The binder covers a run of β-strands and their neighbouring loops on a NUDIX hydrolase from Bacillales, a surface that mixes hydrophobic side chains with glycines, serines and charged residues. The binder is an 86-residue helical miniprotein that makes contact through its third and fourth helices and its tail.

Target: MFKHTTCLIKNNDRFLLLNRNKQPSMGVWNGVGGKIEENETPEECVIRETYEETGIHLENVTYVGNVVLESEYGSSGIYVFISEISDGIQLKTPVNIEEGILDWKSIEWILDENNQGIISHLKRYLPLILEGKYGLEHIFYYNGHSILDYKSIVISKNEIHKKYKI

Starting binder: MSKEFLDLLERIDNYLIKKYGKELLEEYFNEAVEEEPGFDPDDKFDMILVYLKVIDKFGEISVDDELKELKNELFDFRVEKVFFGR

Co-folded model of the target and the binder:
Amino acid sequence: MFKHTTCLIKNNDRFLLLNRNKQPSMGVWNGVGGKIEENETPEECVIRETYEETGIHLENVTYVGNVVLESEYGSSGIYVFISEISDGIQLKTPVNIEEGILDWKSIEWILDENNQGIISHLKRYLPLILEGKYGLEHIFYYNGHSILDYKSIVISKNEIHKKYKI
Amino acid sequence: MSKEFLDLLERIDNYLIKKYGKELLEEYFNEAVEEEPGFDPDDKFDMILVYLKVIDKFGEISVDDELKELKNELFDFRVEKVFFGR
């Protein structure tokens, strides 16, 4: 079972992203999320991490699939959720938080071919999620530092129930 | 590099030294570094990859559940680096 979650927090044509960096100029933008705590479900983790990182209380989150690192040393990944929030959310950005910088980024900016400021995995799998293609495992094949290949596969109904314990 | 990461590397070193001796750990570490192009000992990701190689070299000797658990902890840092930039 995976030990991490991420949440794609959507409002209209924008996603709330976090630039987690130890050096302000060196980070890339990615989703909120983190490690699942003991006795915590992946859904509970998403809600907790989102509140801790953004101050937003998510009422509903939807499981949309997995993102997997496949390598010569093993395989592991993260659970991916989406949550749409209303226009009434008052989080003004950019804003500094303990973990980095939060900002609303447009889908157009995220998916720009030449954008090197966004985590490359998101550029590959987000279009499928926007098309409503849920229940996919997005597999990135690594050699050392480099991604060699990408595949998406359908997660079977029994495997989703077994992996997620829903 | 975080304290939690450095503590893990120390735990791996101590376990392998206790079980196999310092000389073999140094030999496998040097081999793993030689196999990693452009290794930088101050780069966390390079260290993760080298230690994963070292653990796999010792894993070829015997099935070792504690070493497997240490590898899983180390792989968690790879997941965090890759997907969260940590």

Every structure and outcome here comes from computation, with nothing measured in an assay. Each round mutates the incumbent, the best binder so far, and is judged against it.

Problem: Hypothetically, would Lys44Trp/Leu52Ile/Phe75Gln/Phe84Leu make this binder worse or better?

Solution: Worse, the prediction says. On helix 4, Phe75 lies across target Leu69 and Tyr73 through Ser76, whereas glutamine only hydrogen-bonds to the Tyr73 backbone. That lost cover may matter, though no mutation is isolated. Leu84 gives up target Thr6 but gains a backbone hydrogen bond to Arg20. Ile52 still meets target Tyr73, and position 44 stays off the interface.

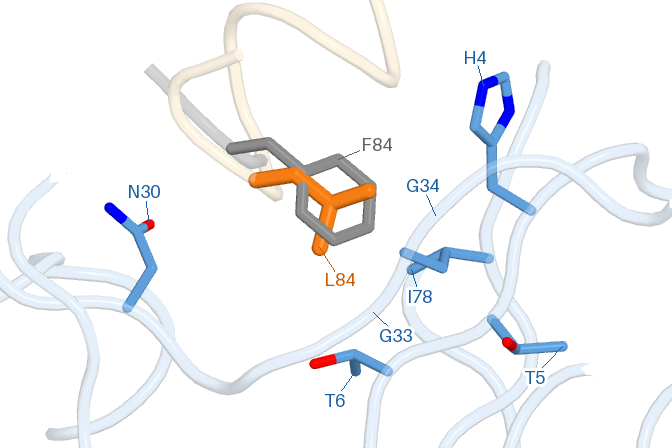
Phe84Leu near target His4, Gly33 and Ile78, with the old side chain gray, the new one orange and the target blue. In every panel, a dashed line is a polar contact in that particular model; the text follows the consensus of the predictions, so the two can differ.

Problem: Does Val79Leu/Arg86Lys help or hurt predicted binding?

Solution: It hurts. Leu79 reaches beyond valine's partners, target His4 and Ser76, to Gly77 and Ile78. In the tail, Arg86 rests against target Arg20 and forms a salt bridge with Glu53, while lysine finds no lasting contact. Charge alone apparently cannot hold that site.

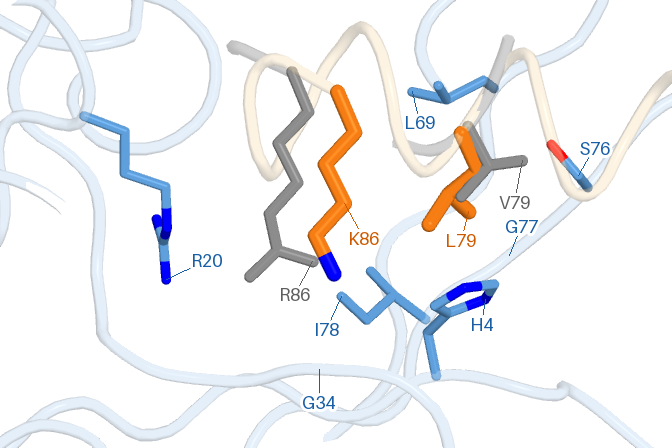
Val79Leu/Arg86Lys with target His4, Arg20, Ser76 and Ile78.

Problem: Is modelled complex formation favoured or disfavoured by Val79Ala?

Solution: Strongly disfavoured. Alanine only grazes target His4 and Ser76, and binder Phe75 and Arg78 both lose target Leu69. With these neighbours, valine's bulk seems to help seat helix 4.

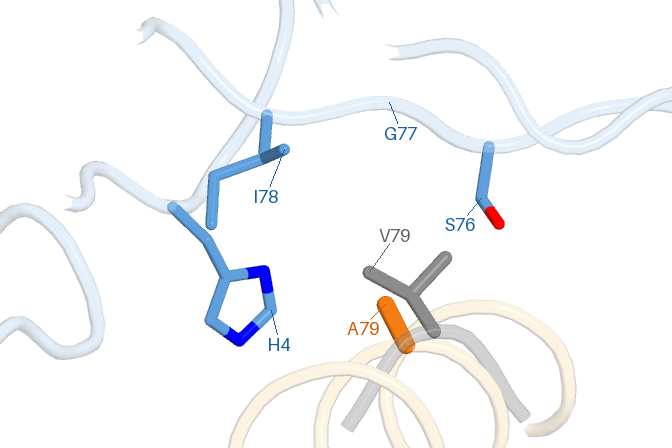
Val79Ala beside target His4 and Ser76.

Problem: Is Leu52Tyr/Phe75Ala predicted to strengthen or weaken binding?

Solution: To weaken it. Tyr52, on helix 3, keeps leucine's contact with target Tyr73. Ala75 trades the ring's broad coverage for a backbone hydrogen bond to target Ser76, plausibly too little compensation.

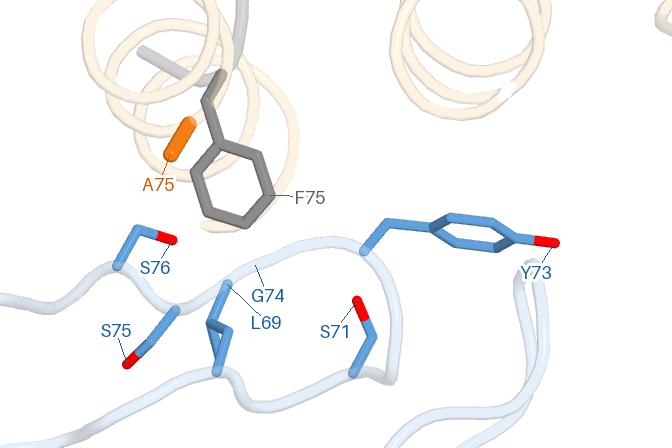
Phe75Ala with target Leu69, Tyr73 and Ser76.

Problem: How does Asp65Glu/Phe84Leu change predicted binding?

Solution: It boosts binding, and this pair becomes the incumbent. Position 65 has no lasting target contact with either side chain. Leu84 keeps target His4 and Gly33, sheds Thr6 and Ile78, and adds Gly34 and the backbone hydrogen bond to Arg20. A smaller side chain may let the main chain settle closer, though the credit remains shared.

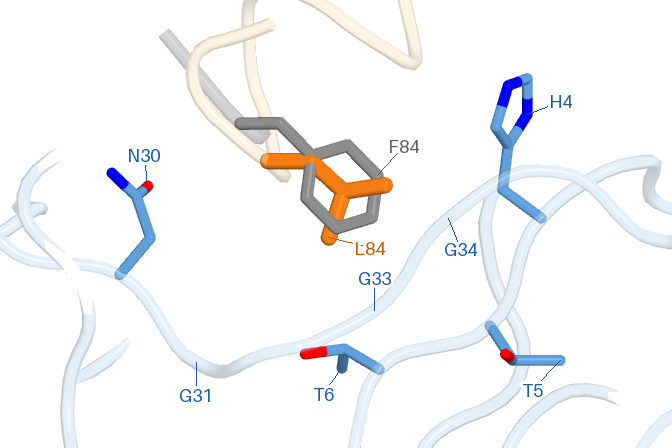
Phe84Leu with target His4, Gly33 and Gly34.

Problem: Would Arg78Lys/Arg86Tyr be expected to make the binder worse or better?

Solution: Much worse. On helix 4, lysine keeps target Leu69 but loses arginine's hydrogen bonds to Ser71 and the Gly144 backbone. Tyr86 lies against target Arg20 and Gly34 and hydrogen-bonds to the Gly33 backbone, but cannot replace the salt bridge, here with Glu49. Either loss could contribute.

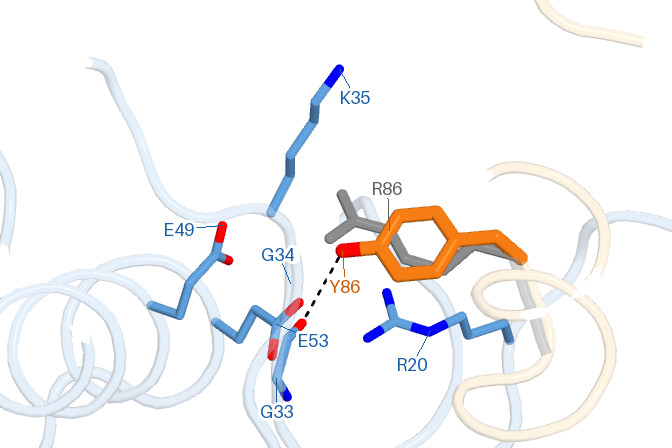
Arg86Tyr among target Arg20, Gly33, Glu49 and Glu53.

Problem: In the model, does Arg78Tyr help or hurt?

Solution: It helps, and joins the incumbent. Tyrosine drops the hydrogen bond to target Ser71 but keeps both Leu69 and the bond to the Gly144 backbone, which lysine lacked. A stiff ring with a polar tip probably suits this mix of hydrophobic surface and exposed backbone. Binder Asp76 also gains a salt bridge with target Lys3.

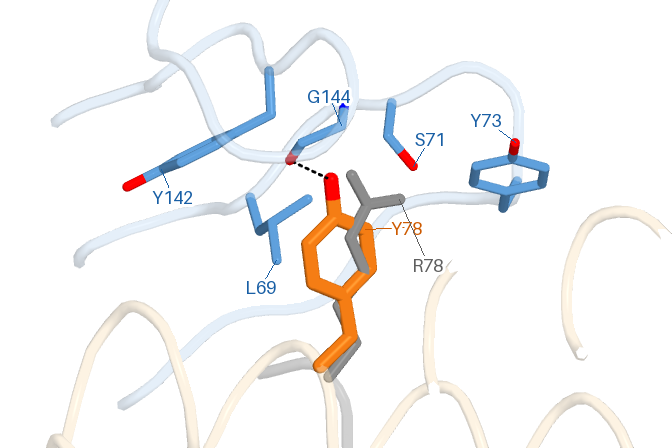
Arg78Tyr with target Leu69, Ser71 and Gly144.

Problem: Does the prediction favour or disfavour complex formation with Phe45Tyr/Glu80Gln?

Solution: Neither, so the incumbent stays. On helix 3, Tyr45 keeps target His145 and adds a hydrogen bond to the Gly144 backbone. On helix 4, Gln80 touches and hydrogen-bonds to target His4 just as glutamate does, suggesting that this contact needs no charge.

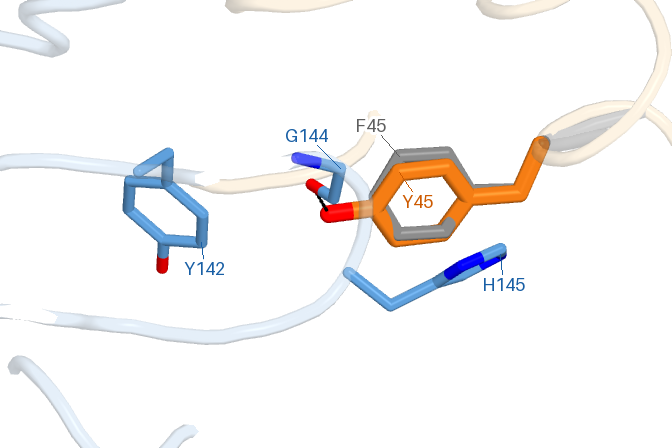
Phe45Tyr near target Gly144 and His145.

Problem: Is the Arg86Phe variant predicted to bind more strongly or more weakly?

Solution: More weakly. The ring still rests on target Arg20 and removes a pairing of positive charges, but forfeits the Glu53 salt bridge and a hydrogen bond to the Gly33 backbone. Those polar links evidently outweigh any repulsion.

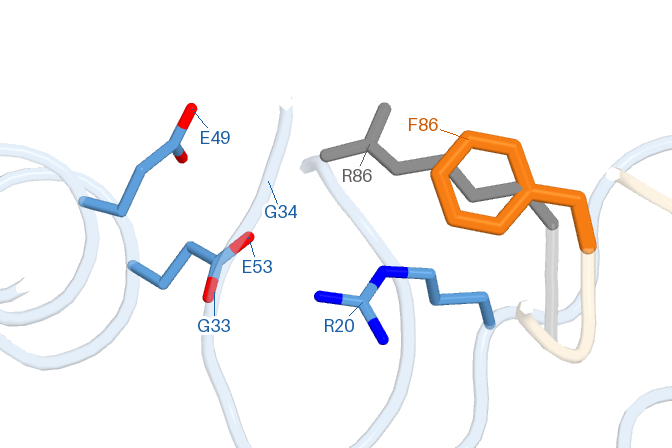
Arg86Phe with target Arg20, Gly33 and Glu53.

Problem: What does Phe75Tyr/Glu80Arg/Lys81Met/Val82Phe do to modelled binding?

Solution: It erodes binding sharply. Tyr75 hydrogen-bonds to target Ser76 but leaves Leu69, and Arg80 loses the hydrogen bond to target His4. Met81 drops lysine's faint contact with target Ile119. Phe82 adds target His121 and Phe140 to valine's Leu69 and Tyr142. So many changes along helix 4 may unseat it, but no single cause can be assigned.

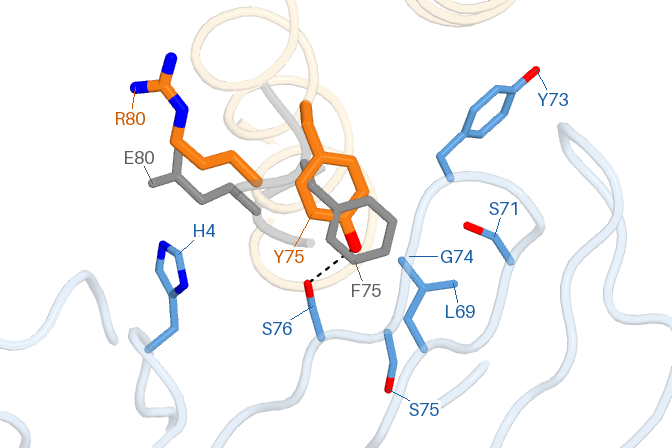
Phe75Tyr/Glu80Arg with target His4, Leu69, Tyr73 and Ser76.

Problem: Hypothetically, is the binder worse or better with Phe83Tyr?

Solution: It is predicted to be far worse. Near the end of helix 4, Phe83 fills a largely hydrophobic pocket formed by target Val67, Val68, Leu69, Ile78, His121, Phe140 and Tyr142. Tyrosine keeps Leu69 and Ile78 and makes new hydrogen bonds, including to the Leu69 and Ser76 backbone, but loses much of the pocket. The hydroxyl seems to pull the ring out of place.

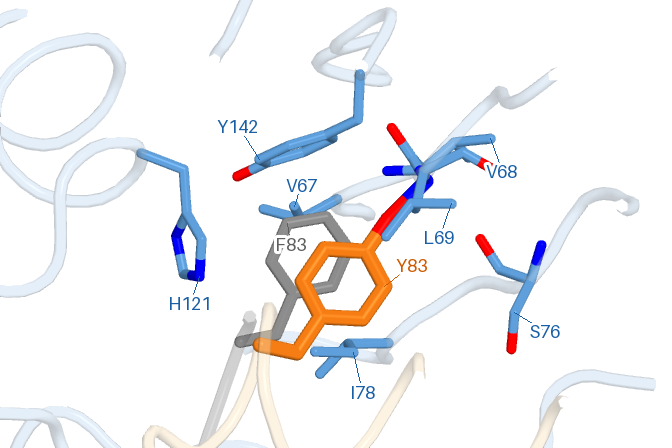
Phe83Tyr among target Val67, Leu69, Ile78 and His121.

Problem: Is Asp46Arg/Phe83Thr expected to help or hurt?

Solution: It hurts badly. On helix 3, Asp46 hydrogen-bonds to target His145, which arginine only brushes. Thr83 gains backbone hydrogen bonds to target Asn30 and His121, yet its side chain meets just Leu69 and Ile78, probably leaving the pocket underfilled.

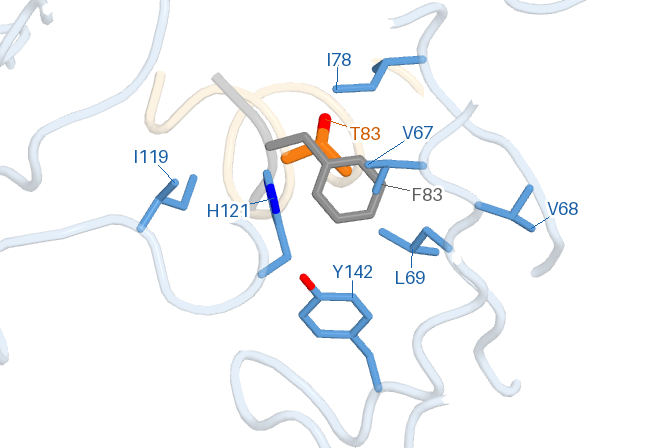
Phe83Thr with target Leu69, Ile78 and His121.

Problem: Is computed complex formation favoured or disfavoured by Asp46Lys/Leu52Asn?

Solution: Heavily disfavoured. Lys46 lets go of target His145, as does binder Leu49. Asn52 still touches target Tyr73 but offers a polar amide in place of a hydrophobic side chain, and binder Lys53 loses that ring. Both changes plausibly loosen helix 3.

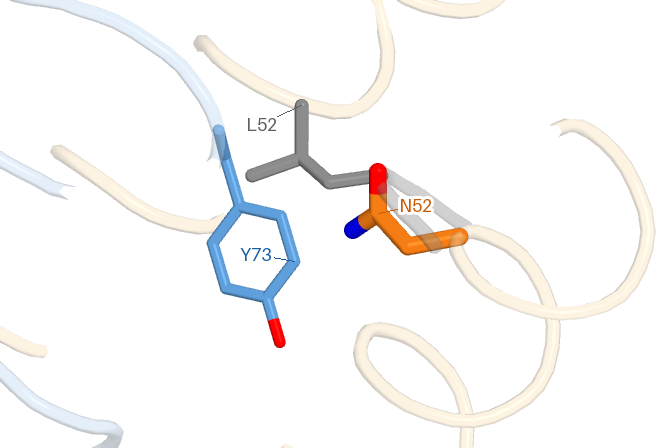
Leu52Asn beside target Tyr73.

Problem: Is Phe83Ile predicted to strengthen or weaken binding?

Solution: To weaken it greatly. Isoleucine makes the same contacts as threonine, missing target Val67, Val68, Phe140 and Tyr142. Being hydrophobic appears insufficient without phenylalanine's size and flat shape.

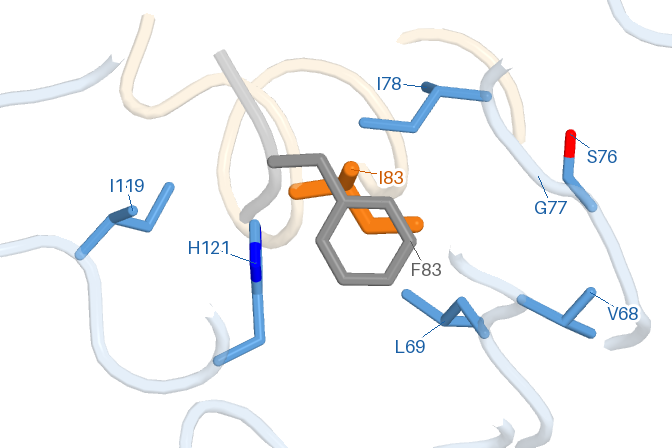
Phe83Ile with target Val68, Leu69, Ile78 and His121.

Problem: How does Ala32Ser/Phe45Leu/Phe75Leu/Val79Ala change predicted binding?

Solution: It boosts binding, giving a new incumbent. Position 32, on helix 2, stays off the interface, and Leu45 keeps target His145. Leu75 retains only target Tyr73 and Gly74, while Ala79 leaves Leu69 and sits against Ser76 and Gly77. Binder Asp76 swaps its salt bridge for a hydrogen bond to target Ser76, and Leu84 picks up target Thr6 and Ile78. Val79Ala alone did badly in the starting design, so context matters. Perhaps shrinking positions 75 and 79 together lets helix 4 settle closer.

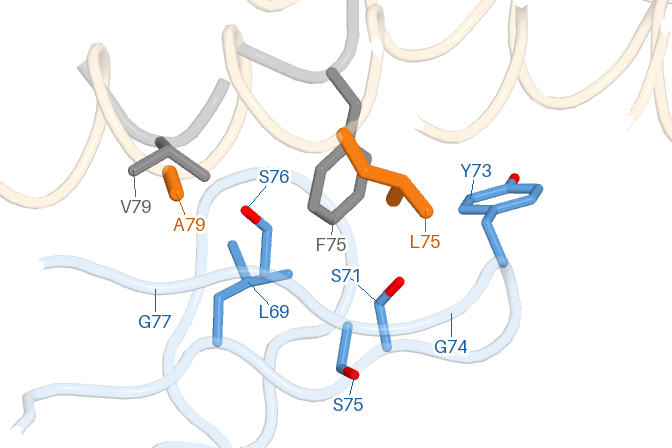
Phe75Leu/Val79Ala with target Tyr73, Gly74, Ser76 and Gly77.

That incumbent is the overall best. It carries Ala32Ser/Phe45Leu/Asp65Glu/Phe75Leu/Arg78Tyr/Val79Ala/Phe84Leu and is predicted to bind far better than the start, with a confidently modelled interface.

Final binder: MSKEFLDLLERIDNYLIKKYGKELLEEYFNESVEEEPGFDPDDKLDMILVYLKVIDKFGEISVDEELKELKNELLDFYAEKVFLGR

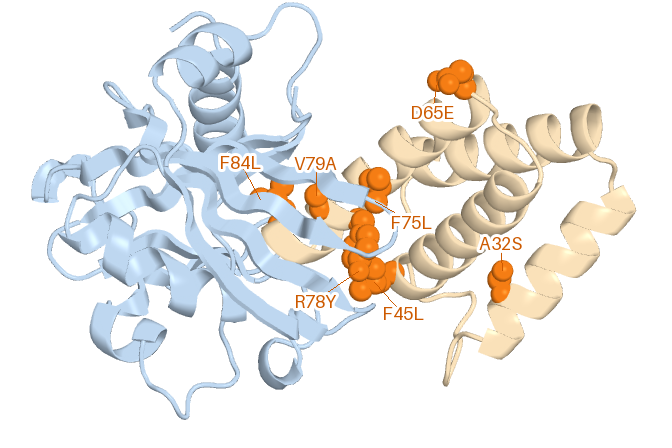
The final complex, with the target pale blue, the binder pale orange and side chains that differ from the start as orange spheres.

What does this target want from a binder? Above all, the predictions favour phenylalanine at binder position 83, in the pocket around target Leu69 and Ile78; smaller or hydroxyl-bearing replacements are best avoided. They favour tyrosine at 78, spanning target Leu69 and the Gly144 backbone, and arginine over lysine or an aromatic at 86, within reach of target Glu49 or Glu53.

With less certainty, since these changes came in groups, they favour leucine at binder positions 52 and 75 against target Tyr73, leucine at 84 near target Gly33, aspartate at 46 for target His145, and glutamate or glutamine at 80 for target His4. Positive charges at 46 and 80 appear only in poorer designs. Alanine at 79 is favoured only in company, so its size is best chosen together with its neighbours.